Side-chain replacements in a minibinder for the leucine-responsive regulatory protein

The binder covers an exposed strand edge and the neighboring helix of the leucine-responsive regulatory protein, an Lrp/AsnC family transcriptional regulator. All structures and changes in binding described here are computed, not measured.

Target sequence: MSDAKMSMDRKDREIIRELQADGRMSNQELAAKVNLSPSPCLRRLRNLENEGIIKGYGVEVDAQAYGLPITVFARVELDKHSADVVSNFEQHIEFAEQVLECYVMTGVSDYLLKIVVADLHAYEVFVRKVLHPIGSIASIDTSFAYGTVKKTGIFPRI

Starting binder: SKSDIPKVVSIKAPIGLLLEIHSNLIESGYEGKGYEELAKKLTDEQKKSYEKMAEFFKAVAKQ

Computed backbone of the complex, before any changes:
């Protein structure tokens, strides 16, 4: 792989930011917005896709309108950190549809989970049926979020 | 109104105690019925969190 393919320039970042705002934008609209002709714009876009820098395209959905108005942030401490315990926890999380994000953390907690549920009953079922059976969770520091002040998928300019 | 919902609602506890807390909140309709026996197992901080959770979910249900 050439170093040029691993190095992103300012025009590539402009293309990415426009697509993060509107992933269904036509190439002609995109090229106009980033001050390129359509052909070099399309070539740059295809390179970003082929290199895996653009991982795919999705849709953003209002979770409350979808029926999942409650977001839970759970900081999880495991009782052991052996490879077997860690692997078992991570495998259970991988298949848990309610968990949108799971991060390995530095500091006092081992993981940070972002969970979406319809209500407290659904969350209780999730904790009882999905988390509790893992068997290695020492404690959970749970925060319930309602309402969103800011949520953006658009990277800052750099 | 979102101004009536508590700004910070969090609780730290072992997973088994969290299940008891969640079940009590659900069964009591967020009104605290049957809370006396559960309260004996809670720290003062966890009792405050229980009250805030009850307020939070009650307010959410009104929306």
């Amino acid at each position: 792989m050439s170093d040029a393919k691993m190095s992103m320039d300012r025009k590539d970042r402009e293309i990415i930011r426009e697509l993060q705002a509107d992933g269904r934008m036509s190439n002609q609209e995109l090229a106009a917005k980033v001050n390129l002709s359509p052909s070099p714009c399309l070539r740059r876009l295809r390179n970003l896709e082929n290199e895996g820098i653009i991982k795919g395209y999705g849709v953003e959905v209002d979770a409350q309108a979808y029926g999942l108005p409650i977001t839970v942030f759970a900081r999880v401490e495991l009782d052991k950190h052996s490879a077997d315990v860690v692997s078992n926890f991570e495998q259970h999380i991988e298949f848990a549809e309610q968990v949108l994000e799971c991060y390995v953390m530095t500091g006092v907690s081992d993981y940070l989970l972002k969970i979406v549920v319809a209500d407290l009953h659904a969350y209780e079922v999730f904790v009882r049926k999905v988390l509790h059976p893992i068997g290695s969770i020492a404690s959970i520091d749970t925060s319930f979020a309602y309402g969103t002040v800011k949520k953006t998928g658009i990277f800052p300019r750099i | 109104s979102k101004s009536d919902i508590p700004k910070v609602v969090s609780i730290k506890a072992p997973i088994g105690l969290l299940l008891e807390i969640h079940s009590n909140l659900i069964e009591s309709g967020y009104e605290g019925k049957g809370y006396e026996e559960l309260a004996k197992k809670l720290t003062d901080e966890q009792k405050k969190s229980y009250e805030k959770m009850a307020e939070f979910f009650k307010a959410v249900a009104k929306q």

Binder residues V9, I11 and A13 pair through their backbones with target F144, T142 and I140. The binder's first helix lies along target L120 to H132, and its third covers target F144 and Y146.

Should K12N+A13H+V60Y be adopted, the target is predicted to be held far more weakly. No reliable pose emerges. Asparagine cannot keep the salt bridge from K12 to target E77, and histidine may crowd the paired strands.

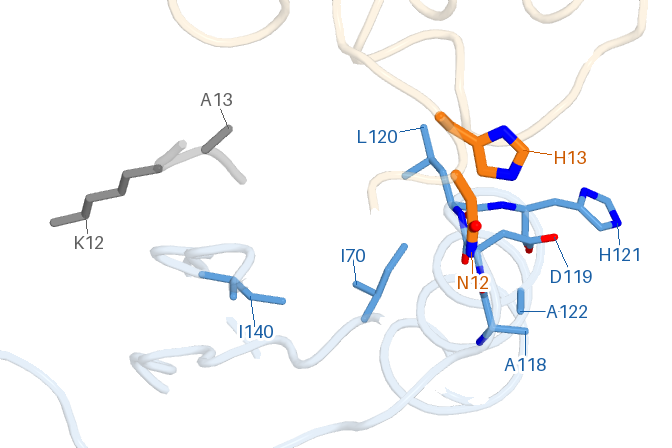
K12N and A13H overlaid on the earlier pose, with target I70, L120 and I140; old side chains are gray, new ones orange and target residues blue. Dashes in these pictures mark polar contacts in a single prediction; some don't hold up in repeat predictions, and the text doesn't count them.

For I5E+I11M+S23D, the predicted binding outlook is strongly negative. Placement is uncertain, but glutamate puts charge where I5 lay against target Y146, and aspartate may repel target E124.

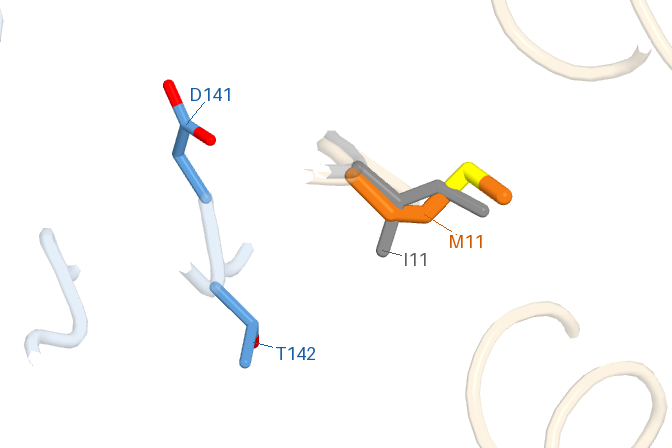
I11M beside target D141 and T142.

Variant A13R+M53V+F57L has a computed effect that is very unfavorable for binding. M53 and F57 both cover target F144, so smaller side chains might leave a gap, though no dependable structure shows this.

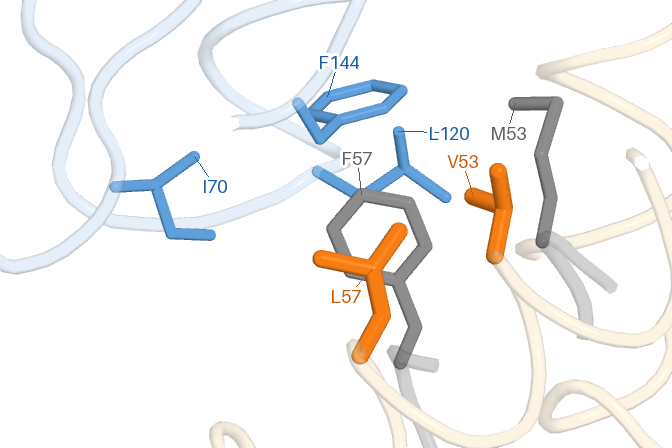
F57L and M53V with target I70, L120 and F144.

Binding is modelled for H22R+Y30E+V60L, which hurts it greatly. The complex is unresolved. H22 rests against target L120, Y123 and E124, a partly nonpolar site that may bury arginine poorly.

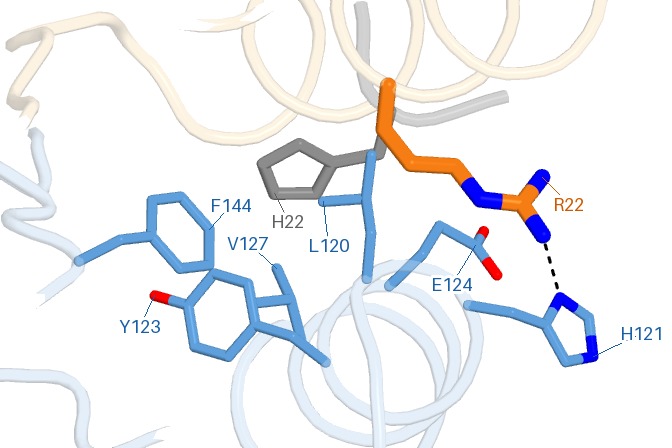
H22R among target L120, Y123, E124 and V127.

With K12R+F57H+V60R adopted, a far weaker hold on the target is expected. The binder finds no convincing position. Arginine keeps the charge of K12, so suspicion falls more on the polar groups replacing nonpolar contacts with target L120, F144 and Y146.

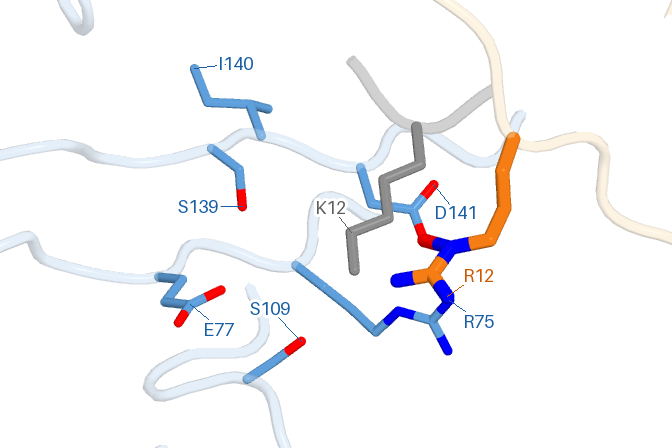
K12R near target R75, E77 and D141.

For I5L+H22M+V60I, the predicted binding outlook is strongly positive. M22 keeps the histidine's contacts with target L120, Y123 and E124 and also reaches V127. L5 still lies against target Y146, while I60 leaves that ring and only grazes target I70. Flexible, nonpolar methionine plausibly fits the helix face better, although its contribution is not isolated. All three replacements carry forward as the best design so far.

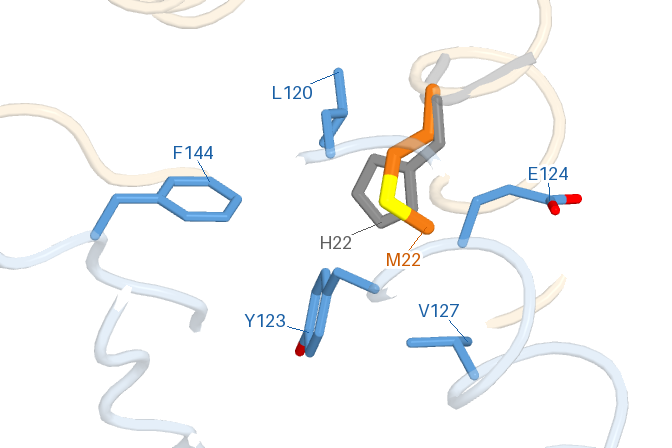
H22M with target L120, Y123, E124 and V127.

The computed effect of K2L+A13M+F57D is highly unfavorable for binding compared with this new design. No trustworthy pose results. Aspartate would be costly to bury where F57 meets target L120 and F144.

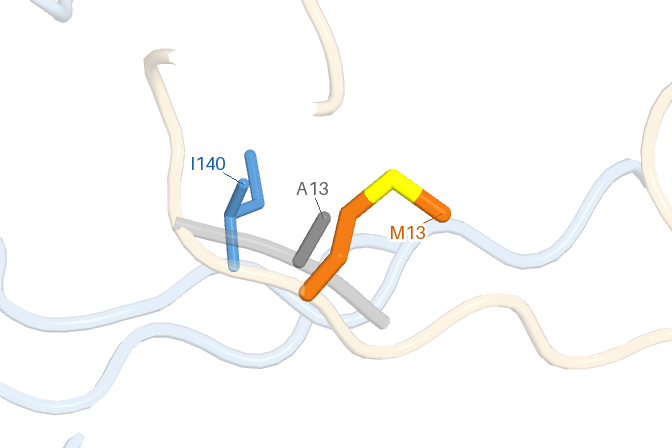
A13M beside target I140.

Binding is computed for L19R+M22Y+F57I, which harms it severely. With the arrangement uncertain, possible causes include arginine repelling target R128, a neighbor of L19, and rigid tyrosine fitting poorly in the methionine's space.

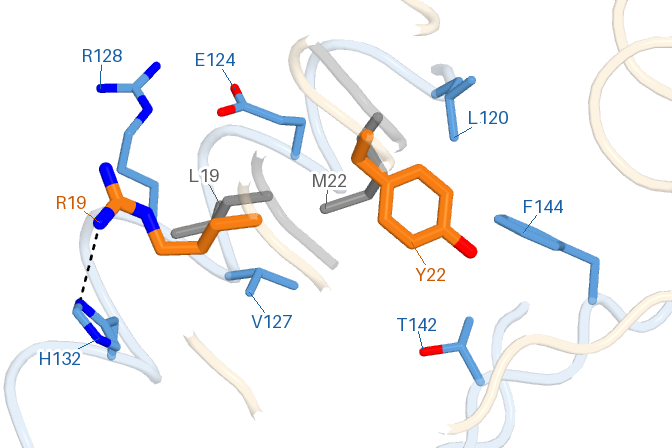
M22Y and L19R with target L120, E124, V127 and R128.

Should K2I+I11K+P14V be adopted, the modelled hold becomes far weaker. The pose is unreliable, and the old contacts explain little: K2 and P14 only brush the target, and I11 bonds through its backbone. The binder's own fold may suffer.

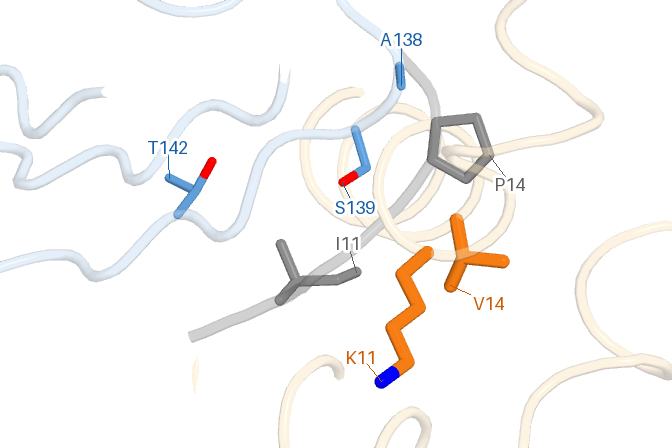
I11K and P14V overlaid on the earlier pose, near target A138, S139 and T142.

For I15V+L19K+I26L, the computed binding outlook is strongly negative. Shortening I15 gives up target V127 and L131 while adding I137. K19 hydrogen-bonds to target H132 but loses the leucine's contacts with E124 and V127. L26 keeps the same neighbors, and binder L18 now reaches target V127. The gains apparently cannot offset thinner nonpolar packing along the target helix.

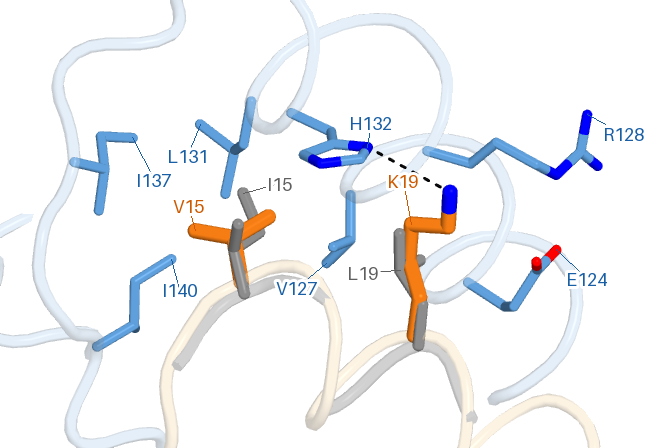
I15V and L19K with target V127, R128, L131 and H132.

Variant S10H+I11H+F56I is predicted to be very unfavorable for binding. It yields no credible complex. Isoleucine removes the ring that lies against target F144 and Y146, and the histidines may disturb strand pairing around target T142 and S143.

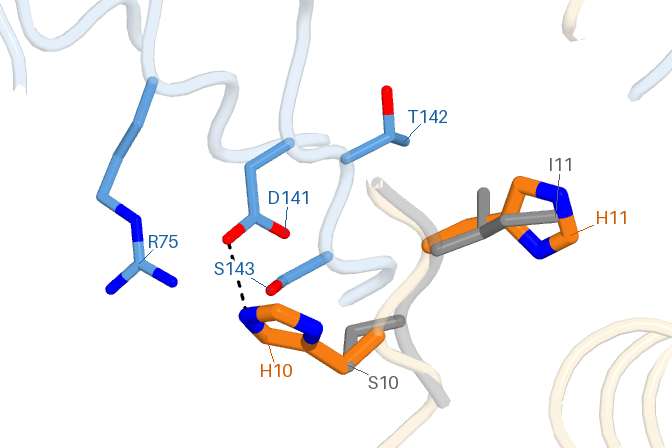
S10H and I11H beside target D141, T142 and S143.

Binding is modelled for L5T+K7M+F57Y, which hurts it greatly. Target Y146 loses its packing with L5 and its backbone hydrogen bond with binder position 7. Y57 keeps target L120, but both it and F56 come off target F144. Uncovering these aromatic residues probably outweighs a new hydrogen bond from S23 to target E124 and new packing of Y30 against target L120.

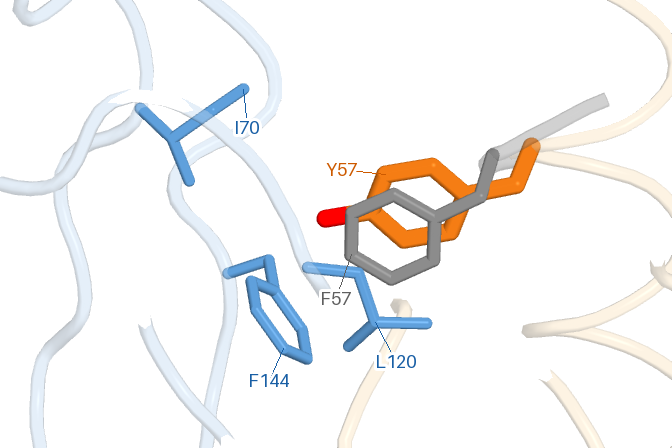
F57Y with target I70, L120 and F144.

If I11E+I15L+M22H is adopted, the target is expected to be held far more weakly. No clear pose is available. Restoring histidine may forfeit the methionine's reach to target V127, but the starting design docks with H22, so the other replacements probably contribute.

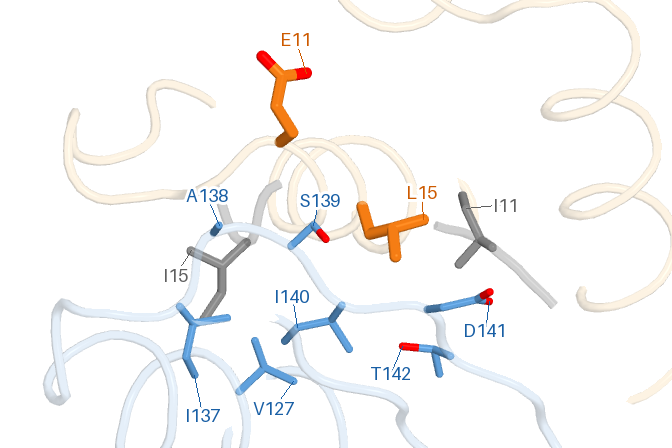
I15L and I11E overlaid on the earlier pose, with target V127, I140 and T142.

The modelled binding outlook for L18M+L19Y+F57Y is strongly negative. The geometry remains doubtful. Tyrosine may be too bulky where L19 meets target V127 and R128, and the hydroxyl of Y57 may be unwelcome near target F144.

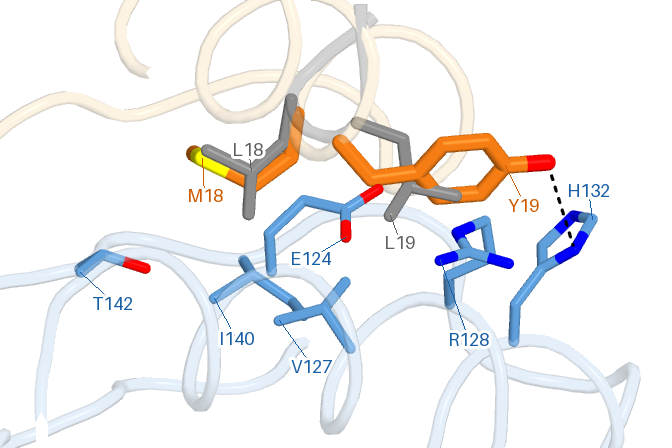
L19Y and L18M with target V127, R128, H132 and I140.

Variant I15W+L18I+F56Q has a very unfavorable predicted effect on binding. The binder cannot be placed with confidence. Tryptophan may overfill the site of I15 between target V127, L131 and I140, while glutamine removes an aromatic partner of target F144 and Y146.

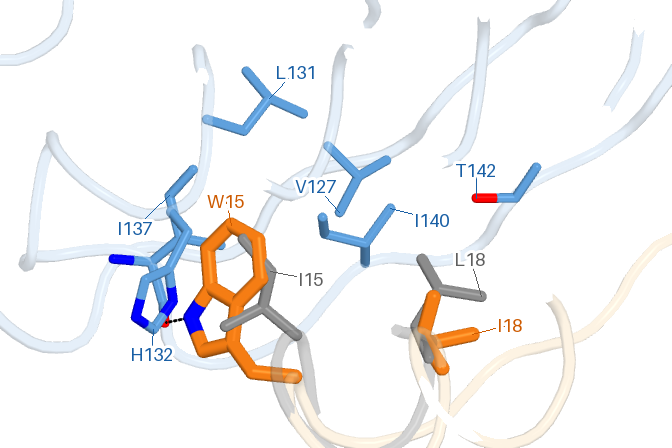
I15W and L18I among target V127, L131 and I140.

Binding is computed for I15T+S23H+M53I, which hurts it. T15 hydrogen-bonds to target H132 and touches I137 but, like valine, loses V127 and L131. H23 makes no lasting contact, I53 stays on target F144, and L5 leaves target Y146. Binder L18 and F57 gain target V127 and I70, respectively, yet these additions seem not to repay the lost packing.

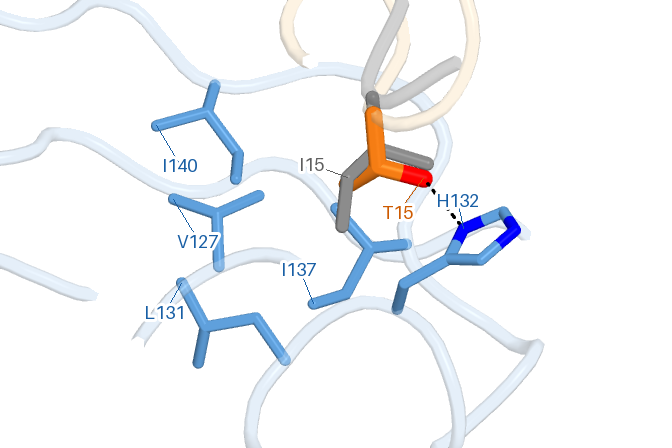
I15T with target V127, L131, H132 and I137.

Should S10N+K12Y+L19Y be adopted, the target is predicted to be held far more weakly. The binder settles into no dependable position, leaving only the old contacts as a guide. Y12 cannot keep the lysine's salt bridge with target E77, and Y19 may again be too large for the space beside target V127 and R128.

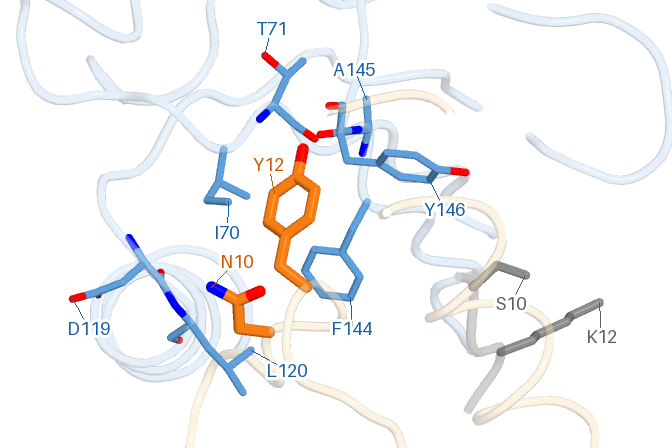
K12Y and S10N overlaid on the earlier pose, with target I70, L120, F144 and Y146.

For G16P+S23R+S49G, the predicted binding outlook is positive. Where serine only grazed target E124, R23 lies against it and forms a salt bridge, a plausible source of the gain despite the like charge of target R128 nearby. P16 brushes target H132 and G49 has no stable contact, so their roles are unclear. Binder I15 adds target I137, L18 adds target V127, and L19 releases target H132. These replacements are kept.

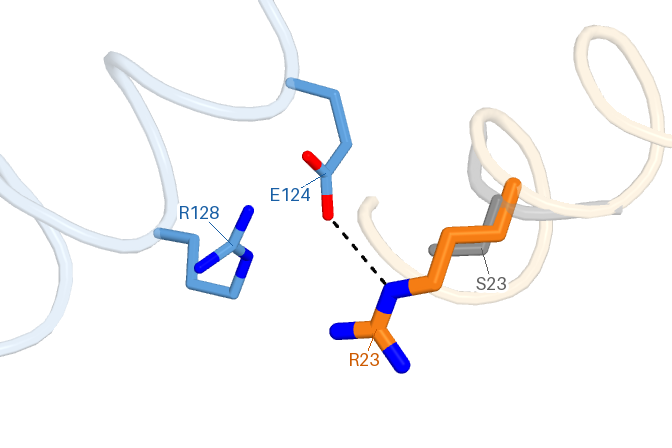
S23R with target E124 and R128.

The best design overall carries I5L+G16P+H22M+S23R+S49G+V60I. It is predicted to bind far better than the start, and its interface is modelled with confidence.

Final binder: SKSDLPKVVSIKAPIPLLLEIMRNLIESGYEGKGYEELAKKLTDEQKKGYEKMAEFFKAIAKQ

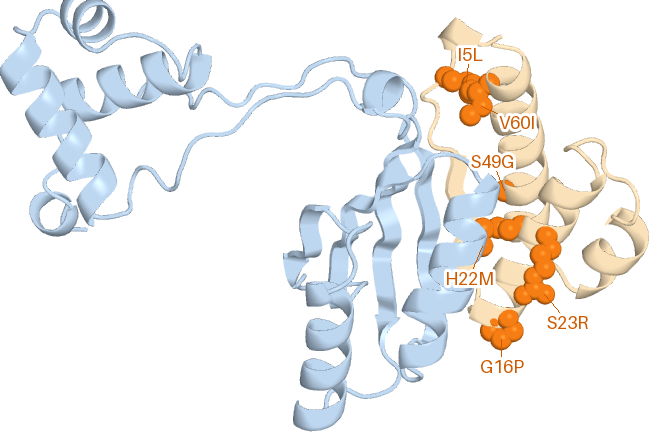
The whole final complex, with the target pale blue, the binder pale orange and the side chains that differ from the start as orange spheres.

The predictions favor a binder that pairs with the target's strand edge through positions 9, 11 and 13 and covers the adjoining nonpolar surface closely. On the first helix, they favor medium-sized nonpolar side chains: I15, L18, L19 and M22 around target V127, with L25 and I26 against target L120. On the third, they favor M53 and the rings of F56 and F57 over target F144, while binder L5 and I60 meet target Y146 in the final model. Positive charge appears useful at binder positions 12 and 23, opposite target E77 and E124.

Because the replacements come in groups, each preference is an inference. The predictions argue against shrinking or greatly enlarging I15, putting charge or a bulky ring at binder positions 19 and 22, and exchanging F56 or F57 for smaller or more polar side chains. In these models, a new hydrogen bond does not seem to compensate for lost nonpolar packing.